# A nanobody against a helix-turn-helix domain protein from Eubacteriales

A methionine on one of the target's helices offers a nonpolar patch, with glutamate and arginine side chains elsewhere in the same site. The target is a helix-turn-helix domain protein from Eubacteriales, and the binder is a 113-residue nanobody. All structures and binding outcomes described here come from computer prediction, and none has been measured.

Target sequence: MREKLYSARKRAGLTQGQVAAMADIDRTIYNKIERGKIKSVRVDLALRLAEIVRGSVSEIFLVTDSQEMHMDPTVKAG

Starting nanobody: DVQLVESGGGLVQPGGSLRLSCAASESLASLGLMAWYRQGPGEQRELVAVILSSGYTWYADSVKGRFTISRDNAKNMVYLLMSNLRPEDTAVYYCNRLNVPPWGQGTQVTVSS

Computed backbone of the complex, before any changes:
């Protein structure tokens, strides 16, 4: 679970579906990112998600567990 | 605090068009994403459109294909071009940085049937 991402989305008043649509990804993919099931998130997607939820990319994706935001060129479907 | 001032509302016939404007007191480039909301009589405020700093846009299903959000960073302006307006679009329209107080006064759009 990426708790900082969950909290930022809730504070922004957005549903998972809204965040996914704004980031141009499937809701299922977003759900897996938020739950921590997808370990590798591309930097461009991480930046878009952080902007959408008005959060810090470093707090959401880089803090203490840098493996959760790898320089992976793609976000894999489920 | 960032000040956001909405304008461009008015009375329009069904099928008509309006362009709403949102003037920001700070650089849009530093503000990031911008959004338009609306609140109809007796309704909760609802998200209508979003534009990211990249220019990527999102629209609520109820306005998709009829409304266009845009930004002009040089003028510190965000716009909402509304076309093919319907009576159910009647609302006070607000711009915001995505649910961030304080809210502006908004601009009234009235579509008379």
């Amino acid at each position: 679970m990426r708790e900082k991402l969950y909290s930022a989305r809730k504070r922004a008043g957005l549903t998972q579906g809204q965040v996914a649509a704004m980031a141009d990804i499937d809701r299922t993919i977003y759900n897996k990112i938020e739950r921590g099931k997808i370990k590798s998130v591309r930097v461009d997607l991480a930046l878009r998600l952080a902007e959408i939820v008005r959060g810090s990319v470093s707090e959401i994706f880089l803090v203490t567990d840098s493996q959760e935001m790898h320089m992976d060129p793609t976000v894999k479907a489920g | 605090d960032v000040q956001l001032v909405e304008s461009g509302g008015g009375l329009v016939q069904p099928g008509g068009s309006l362009r709403l404007s949102c003037a920001a007191s700070e650089s849009l480039a530093s503000l990031g994403l911008m959004a338009w909301y609306r609140q109809g009589p007796g309704e909760q405020r609802e998200l209508v459109a979003v534009i990211l700093s990249s220019g990527y846009t999102w629209y609520a299903d109820s306005v998709k294909g009829r409304f266009t959000i845009s930004r002009d960073n040089a003028k510190n302006m965000v716009y909402l071009l509304m076309s093919n307006l319907r009576p159910e679009d009647t609302a006070v329209y607000y711009c915001n940085r995505l649910n961030v107080p304080p809210w502006g006064q908004g601009t009234q759009v009235t579509v008379s049937s």

Numbering is sequential along each chain and follows no antibody scheme. At the start, the binder's CDR2 loop covers that methionine, Met22, and joins CDR1 in hydrogen bonding to the target's Glu51. CDR3 rests against the target's loop residues Leu14 and Arg54. Each round mutates the template, the best design so far, and is judged against it.

## CDR2 at the target's Ala21 and Met22

In round 1, W58V scores below the template. The binder's Trp58 lies against the target's Ala21 and Met22, and with valine there is no reliable model of the complex. A short, branched side chain probably cannot cover the same surface.

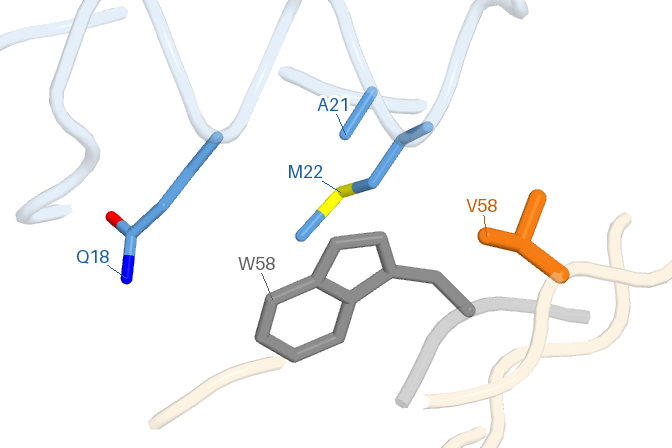
W58V near the target's Gln18, Ala21 and Met22, with the old side chain gray, the new one orange and target residues blue. Dashes in these pictures mark polar contacts in a single prediction; only those that persist from model to model count as bonds in the text.

Round 2 combines W58F with N99Y in CDR3 and also scores lower. Phenylalanine offers a smaller ring, while tyrosine adds bulk where the binder's Asn99 only grazes the target's Arg11, Ala12 and Gly13. The binding position becomes uncertain, and either mutation could be responsible.

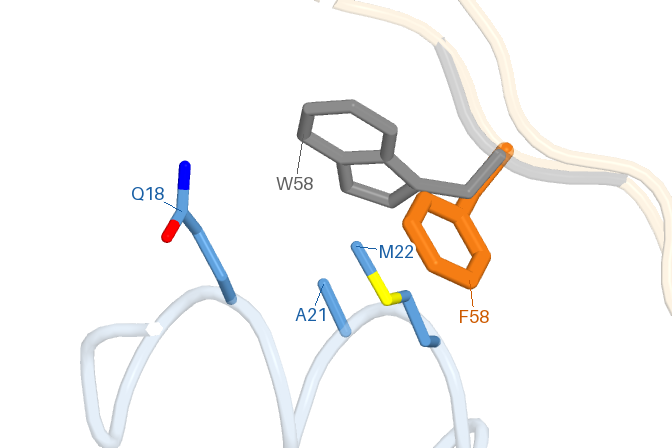
W58F, laid onto the template's pose, near the target's Gln18, Ala21 and Met22.

W58L, in round 3, scores below the template as well. Leucine keeps the position nonpolar, yet the complex is again poorly defined. The broad, flat ring system of tryptophan appears to matter beyond its hydrophobicity, and Trp58 stays.

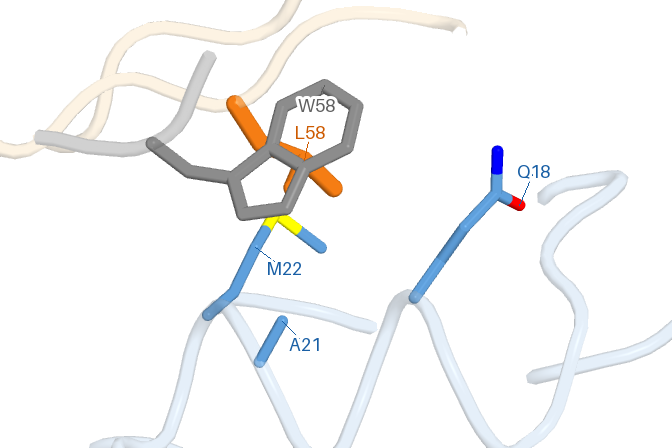
W58L beside the target's Gln18, Ala21 and Met22.

## CDR3, CDR1 and the surface around the target's Glu51

Round 4 introduces L98D, which scores below the template. The binder's Leu98 in CDR3 touches the target's Leu14, and the aspartate variant finds no dependable placement. Putting a charge against a nonpolar side chain likely costs hydration with little in return.

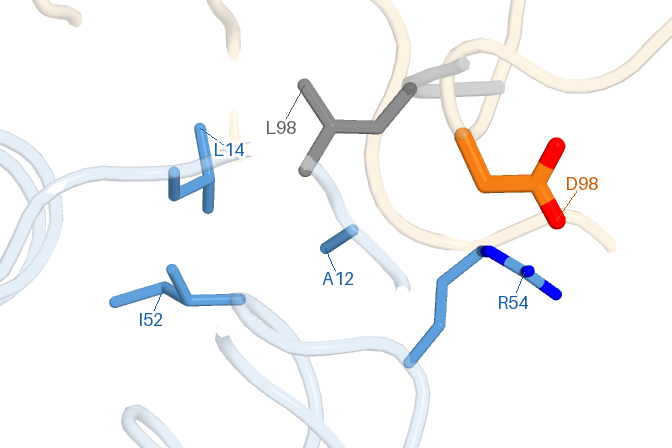
L98D, laid onto the template's pose, with the target's Ala12, Leu14, Ile52 and Arg54.

The CDR1 pair G32E and L33Y scores lower in round 5. In the template, the binder's Gly32 brushes the target's Glu51, while Leu33 presses against that residue and forms a backbone hydrogen bond to it. The variant has no well-defined binding mode. Repulsion between glutamates and crowding by tyrosine are both plausible, but this round cannot separate them.

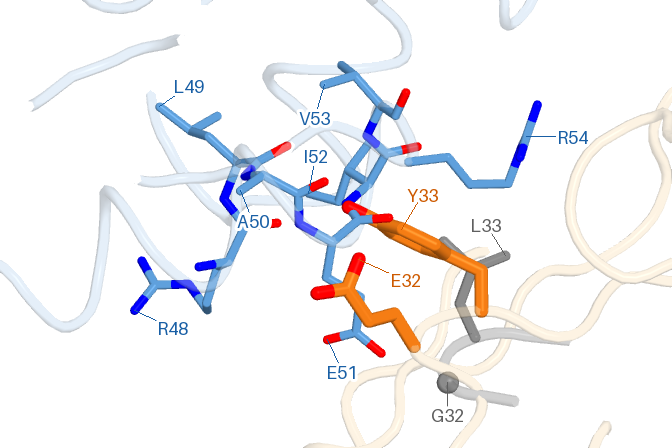
L33Y and G32E, laid onto the template's pose, beside target residues Arg48 through Arg54.

Round 6 makes L33F alone and scores below the template. The model no longer places the binder with confidence, although a side-chain change leaves the hydrogen-bonding backbone atoms available. An aromatic ring may be too bulky this close to the target's Glu51.

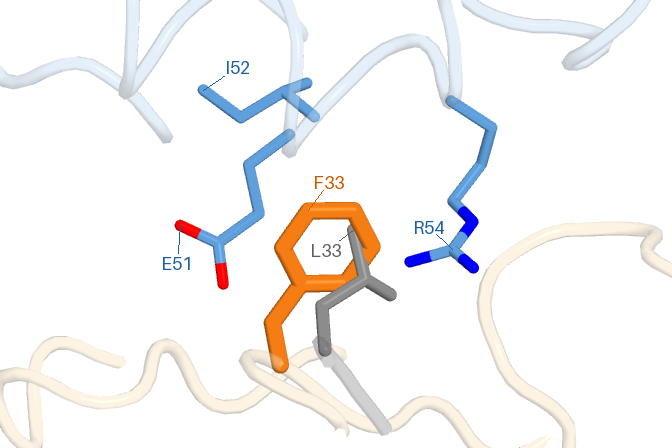
L33F near the target's Glu51, Ile52 and Arg54.

With L98F, round 7 also scores lower. Phenylalanine could in principle keep a nonpolar contact with the target's Leu14, but no convincing complex emerges. Shape and size thus seem to matter here as well as polarity.

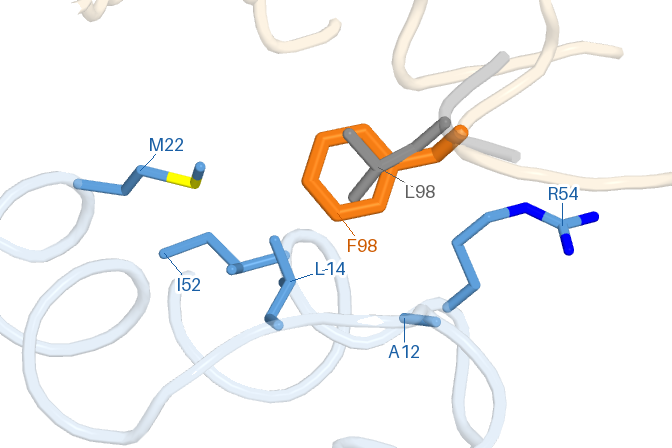
L98F among the target's Ala12, Leu14, Met22, Ile52 and Arg54.

A29S scores about level with the template in round 8. Neither alanine nor serine at this CDR1 position keeps contact with the target. Elsewhere, the binder's Arg97 comes near the like-charged target Arg54, with no evident net effect. The mutation is not retained.

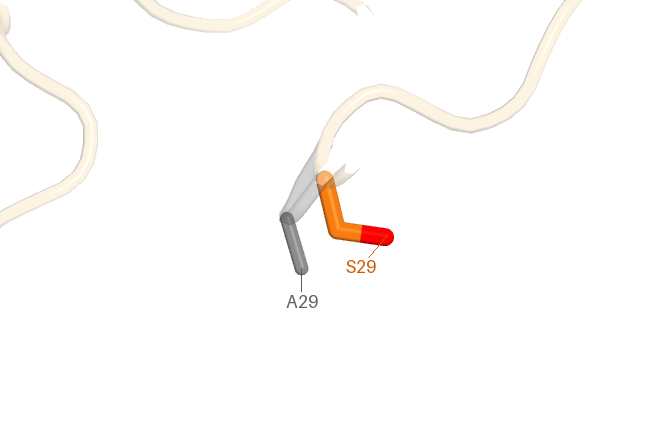
A29S, with no target residue close enough to be drawn.

Round 9 pairs L52M with N99T and scores below the template. The binder's Leu52 in CDR2 sits against the target's Glu51 and Ile52, while Asn99 touches the target only lightly. Flexible methionine may fit less snugly, or branched threonine may disturb CDR3. The variant's placement is too uncertain to tell, and the starting design remains the template.

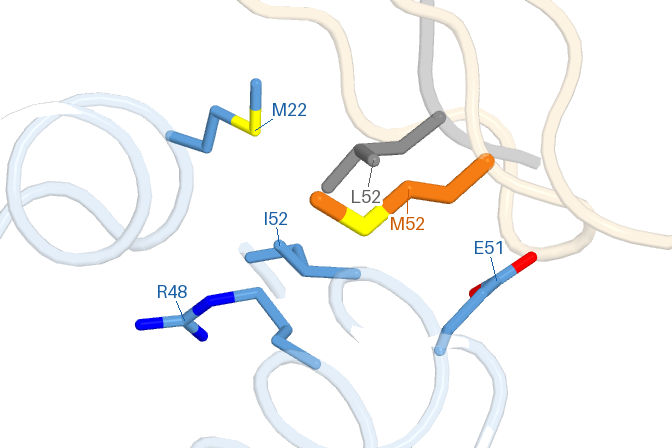
L52M near the target's Met22, Arg48, Glu51 and Ile52.

## CDR2 between the target's Met22 and Arg48

In round 10, Y56F scores far above the template. The binder's Tyr56 hydrogen bonds to the backbone of the target's Ala21 and contacts Met22 and Asp24. Phenylalanine gives up that bond and lies against Met22 and Arg48, and the binder's Leu52 now reaches Arg48 too. Removing the hydroxyl may free the ring to settle in a better position, a gain that outweighs the lost bond. This variant becomes the template.

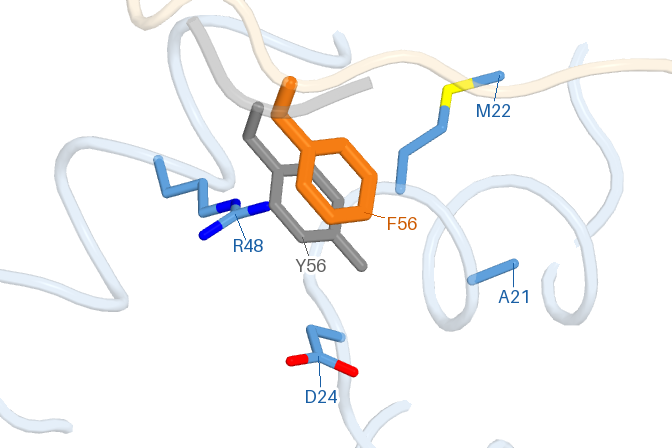
Y56F with the target's Ala21, Met22, Asp24 and Arg48.

F56I, in round 11, scores far below the new template. Isoleucine only skims the target's Met22, and both it and the binder's Leu52 lack contact with Arg48. The position seems to need the reach and flat face of a ring, so Phe56 is kept.

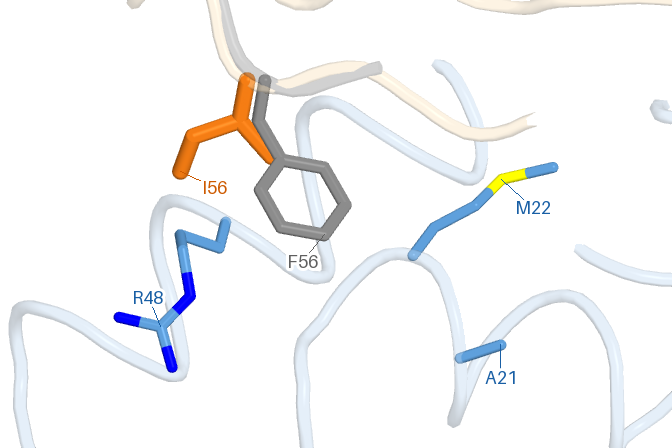
F56I near the target's Ala21, Met22 and Arg48.

## The target's arginines and the edges of the interface

Round 12 combines G32E with N99I and scores far below the template. By this stage, the binder's Asn99 hydrogen bonds to the backbone of the target's Arg11 and rests on Ala12, while Gly32 lies at the fringe of Glu51 and Arg54. Isoleucine has no side-chain group for such a bond, and glutamate adds bulk and charge near Glu51. Either could explain why the complex becomes ill defined.

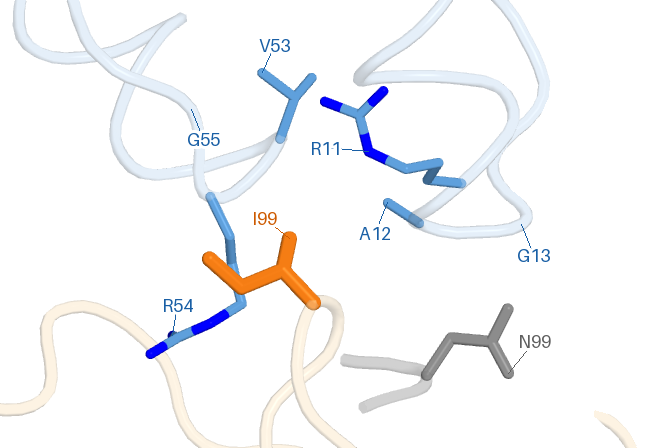
N99I, laid onto the template's pose, with the target's Arg11, Ala12, Gly13, Val53, Arg54 and Gly55.

S54D and L98P together score above the template in round 13. The binder's Ser54 in CDR2 has no lasting target contact, whereas Asp54 forms a salt bridge with the target's Arg48. Pro98 trades leucine's contacts with the target's Ala12 and Leu14 for one with Arg54. The binder's Trp58 loses touch with Ala21, and its Arg97 loses a backbone hydrogen bond to the target's Arg54.

The salt bridge is a plausible source of the gain, and compact proline may stiffen CDR3 without the charge of aspartate or the bulk of phenylalanine. Neither mutation is tested alone, and both enter the template.

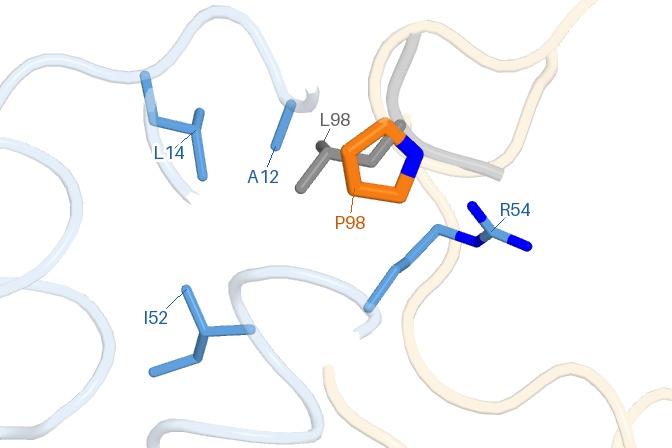
L98P near the target's Ala12, Leu14, Ile52 and Arg54.

Round 14 brings P101E, which scores above the template and is carried forward. Neither residue at this CDR3 position holds a target contact, and the binder's Arg97 stops packing against the target's Arg54. The contacts do not clearly explain the gain, though the acid might offset nearby positive charge or alter the loop's shape.

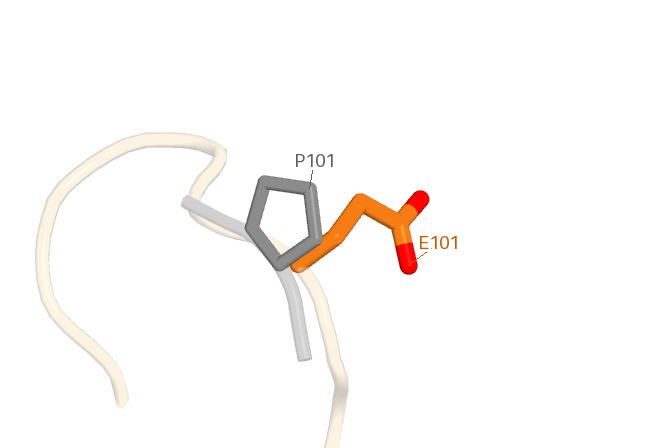
P101E, with no target residue near enough to be shown.

In round 15, V100W scores far below the template. Tryptophan contacts the target's Arg54, as valine does, but its neighbors shift. The binder's Pro98 moves from Arg54 to Ala12, and Asn99 loses its hydrogen bond to the Arg11 backbone. The large ring probably displaces CDR3, and Val100 stays.

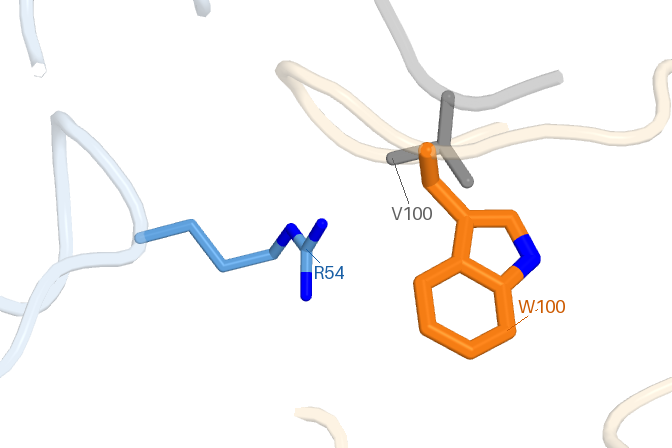
V100W beside the target's Arg54.

S30R, in round 16, scores about the same as the template. Neither serine nor arginine at this CDR1 position engages the target steadily, which fits the lack of effect. The mutation is not adopted.

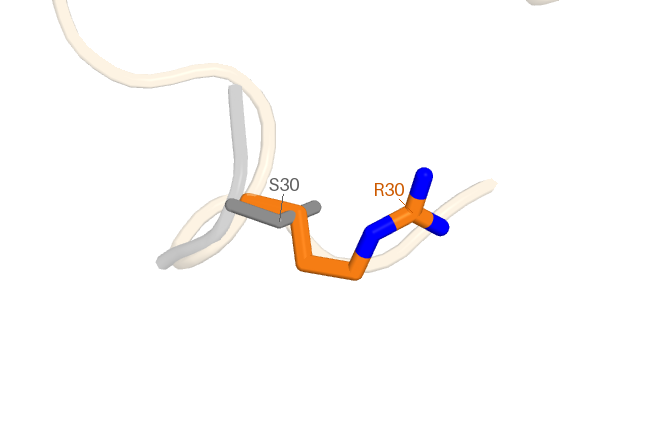
S30R, with no target residue within drawing range.

## The assembled interface

The best design is the template from round 14, carrying S54D, Y56F, L98P and P101E. It scores far above the starting nanobody, and its interface is predicted with moderate confidence.

Final sequence: DVQLVESGGGLVQPGGSLRLSCAASESLASLGLMAWYRQGPGEQRELVAVILSDGFTWYADSVKGRFTISRDNAKNMVYLLMSNLRPEDTAVYYCNRPNVEPWGQGTQVTVSS

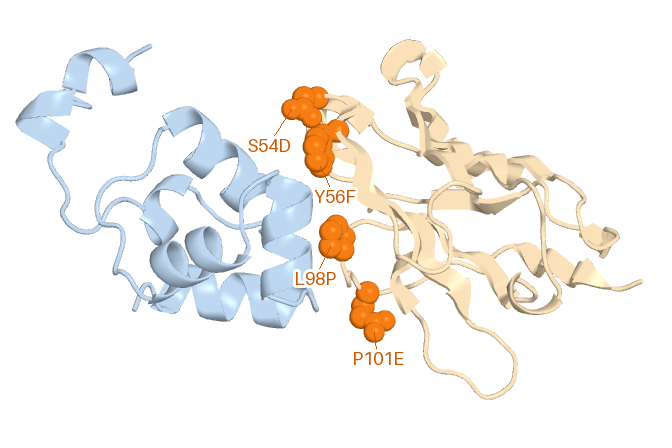
The final complex, with the target pale blue, the binder pale orange and the side chains that differ from the start as orange spheres.

The predictions favor aromatic cover over the target's Met22. In the final model, the binder's Trp58 spans Gln18, Ala21 and Met22, while Phe56 lies against Met22, Asp24 and Arg48, and Val50 adds contact with Met22. Around the target's Glu51 and Ile52, the favored arrangement keeps leucines at binder positions 33 and 52, with hydrogen bonds to Glu51 from Ser53 and the Leu33 backbone.

The binder's Asp54 pairs with the target's Arg48, although its benefit is seen only together with Pro98. In CDR3, compact Pro98 and Val100 meet the target's Arg54, Asn99 bonds to the Arg11 backbone, and Glu101 is favored without a direct contact.

The predictions argue against aliphatic replacements at binder positions 56 and 58, aromatic bulk at 33, 98 and 100, and aspartate at 98. Changes at 32, 52 and 99 score lower only in pairs, so the evidence against each is weaker.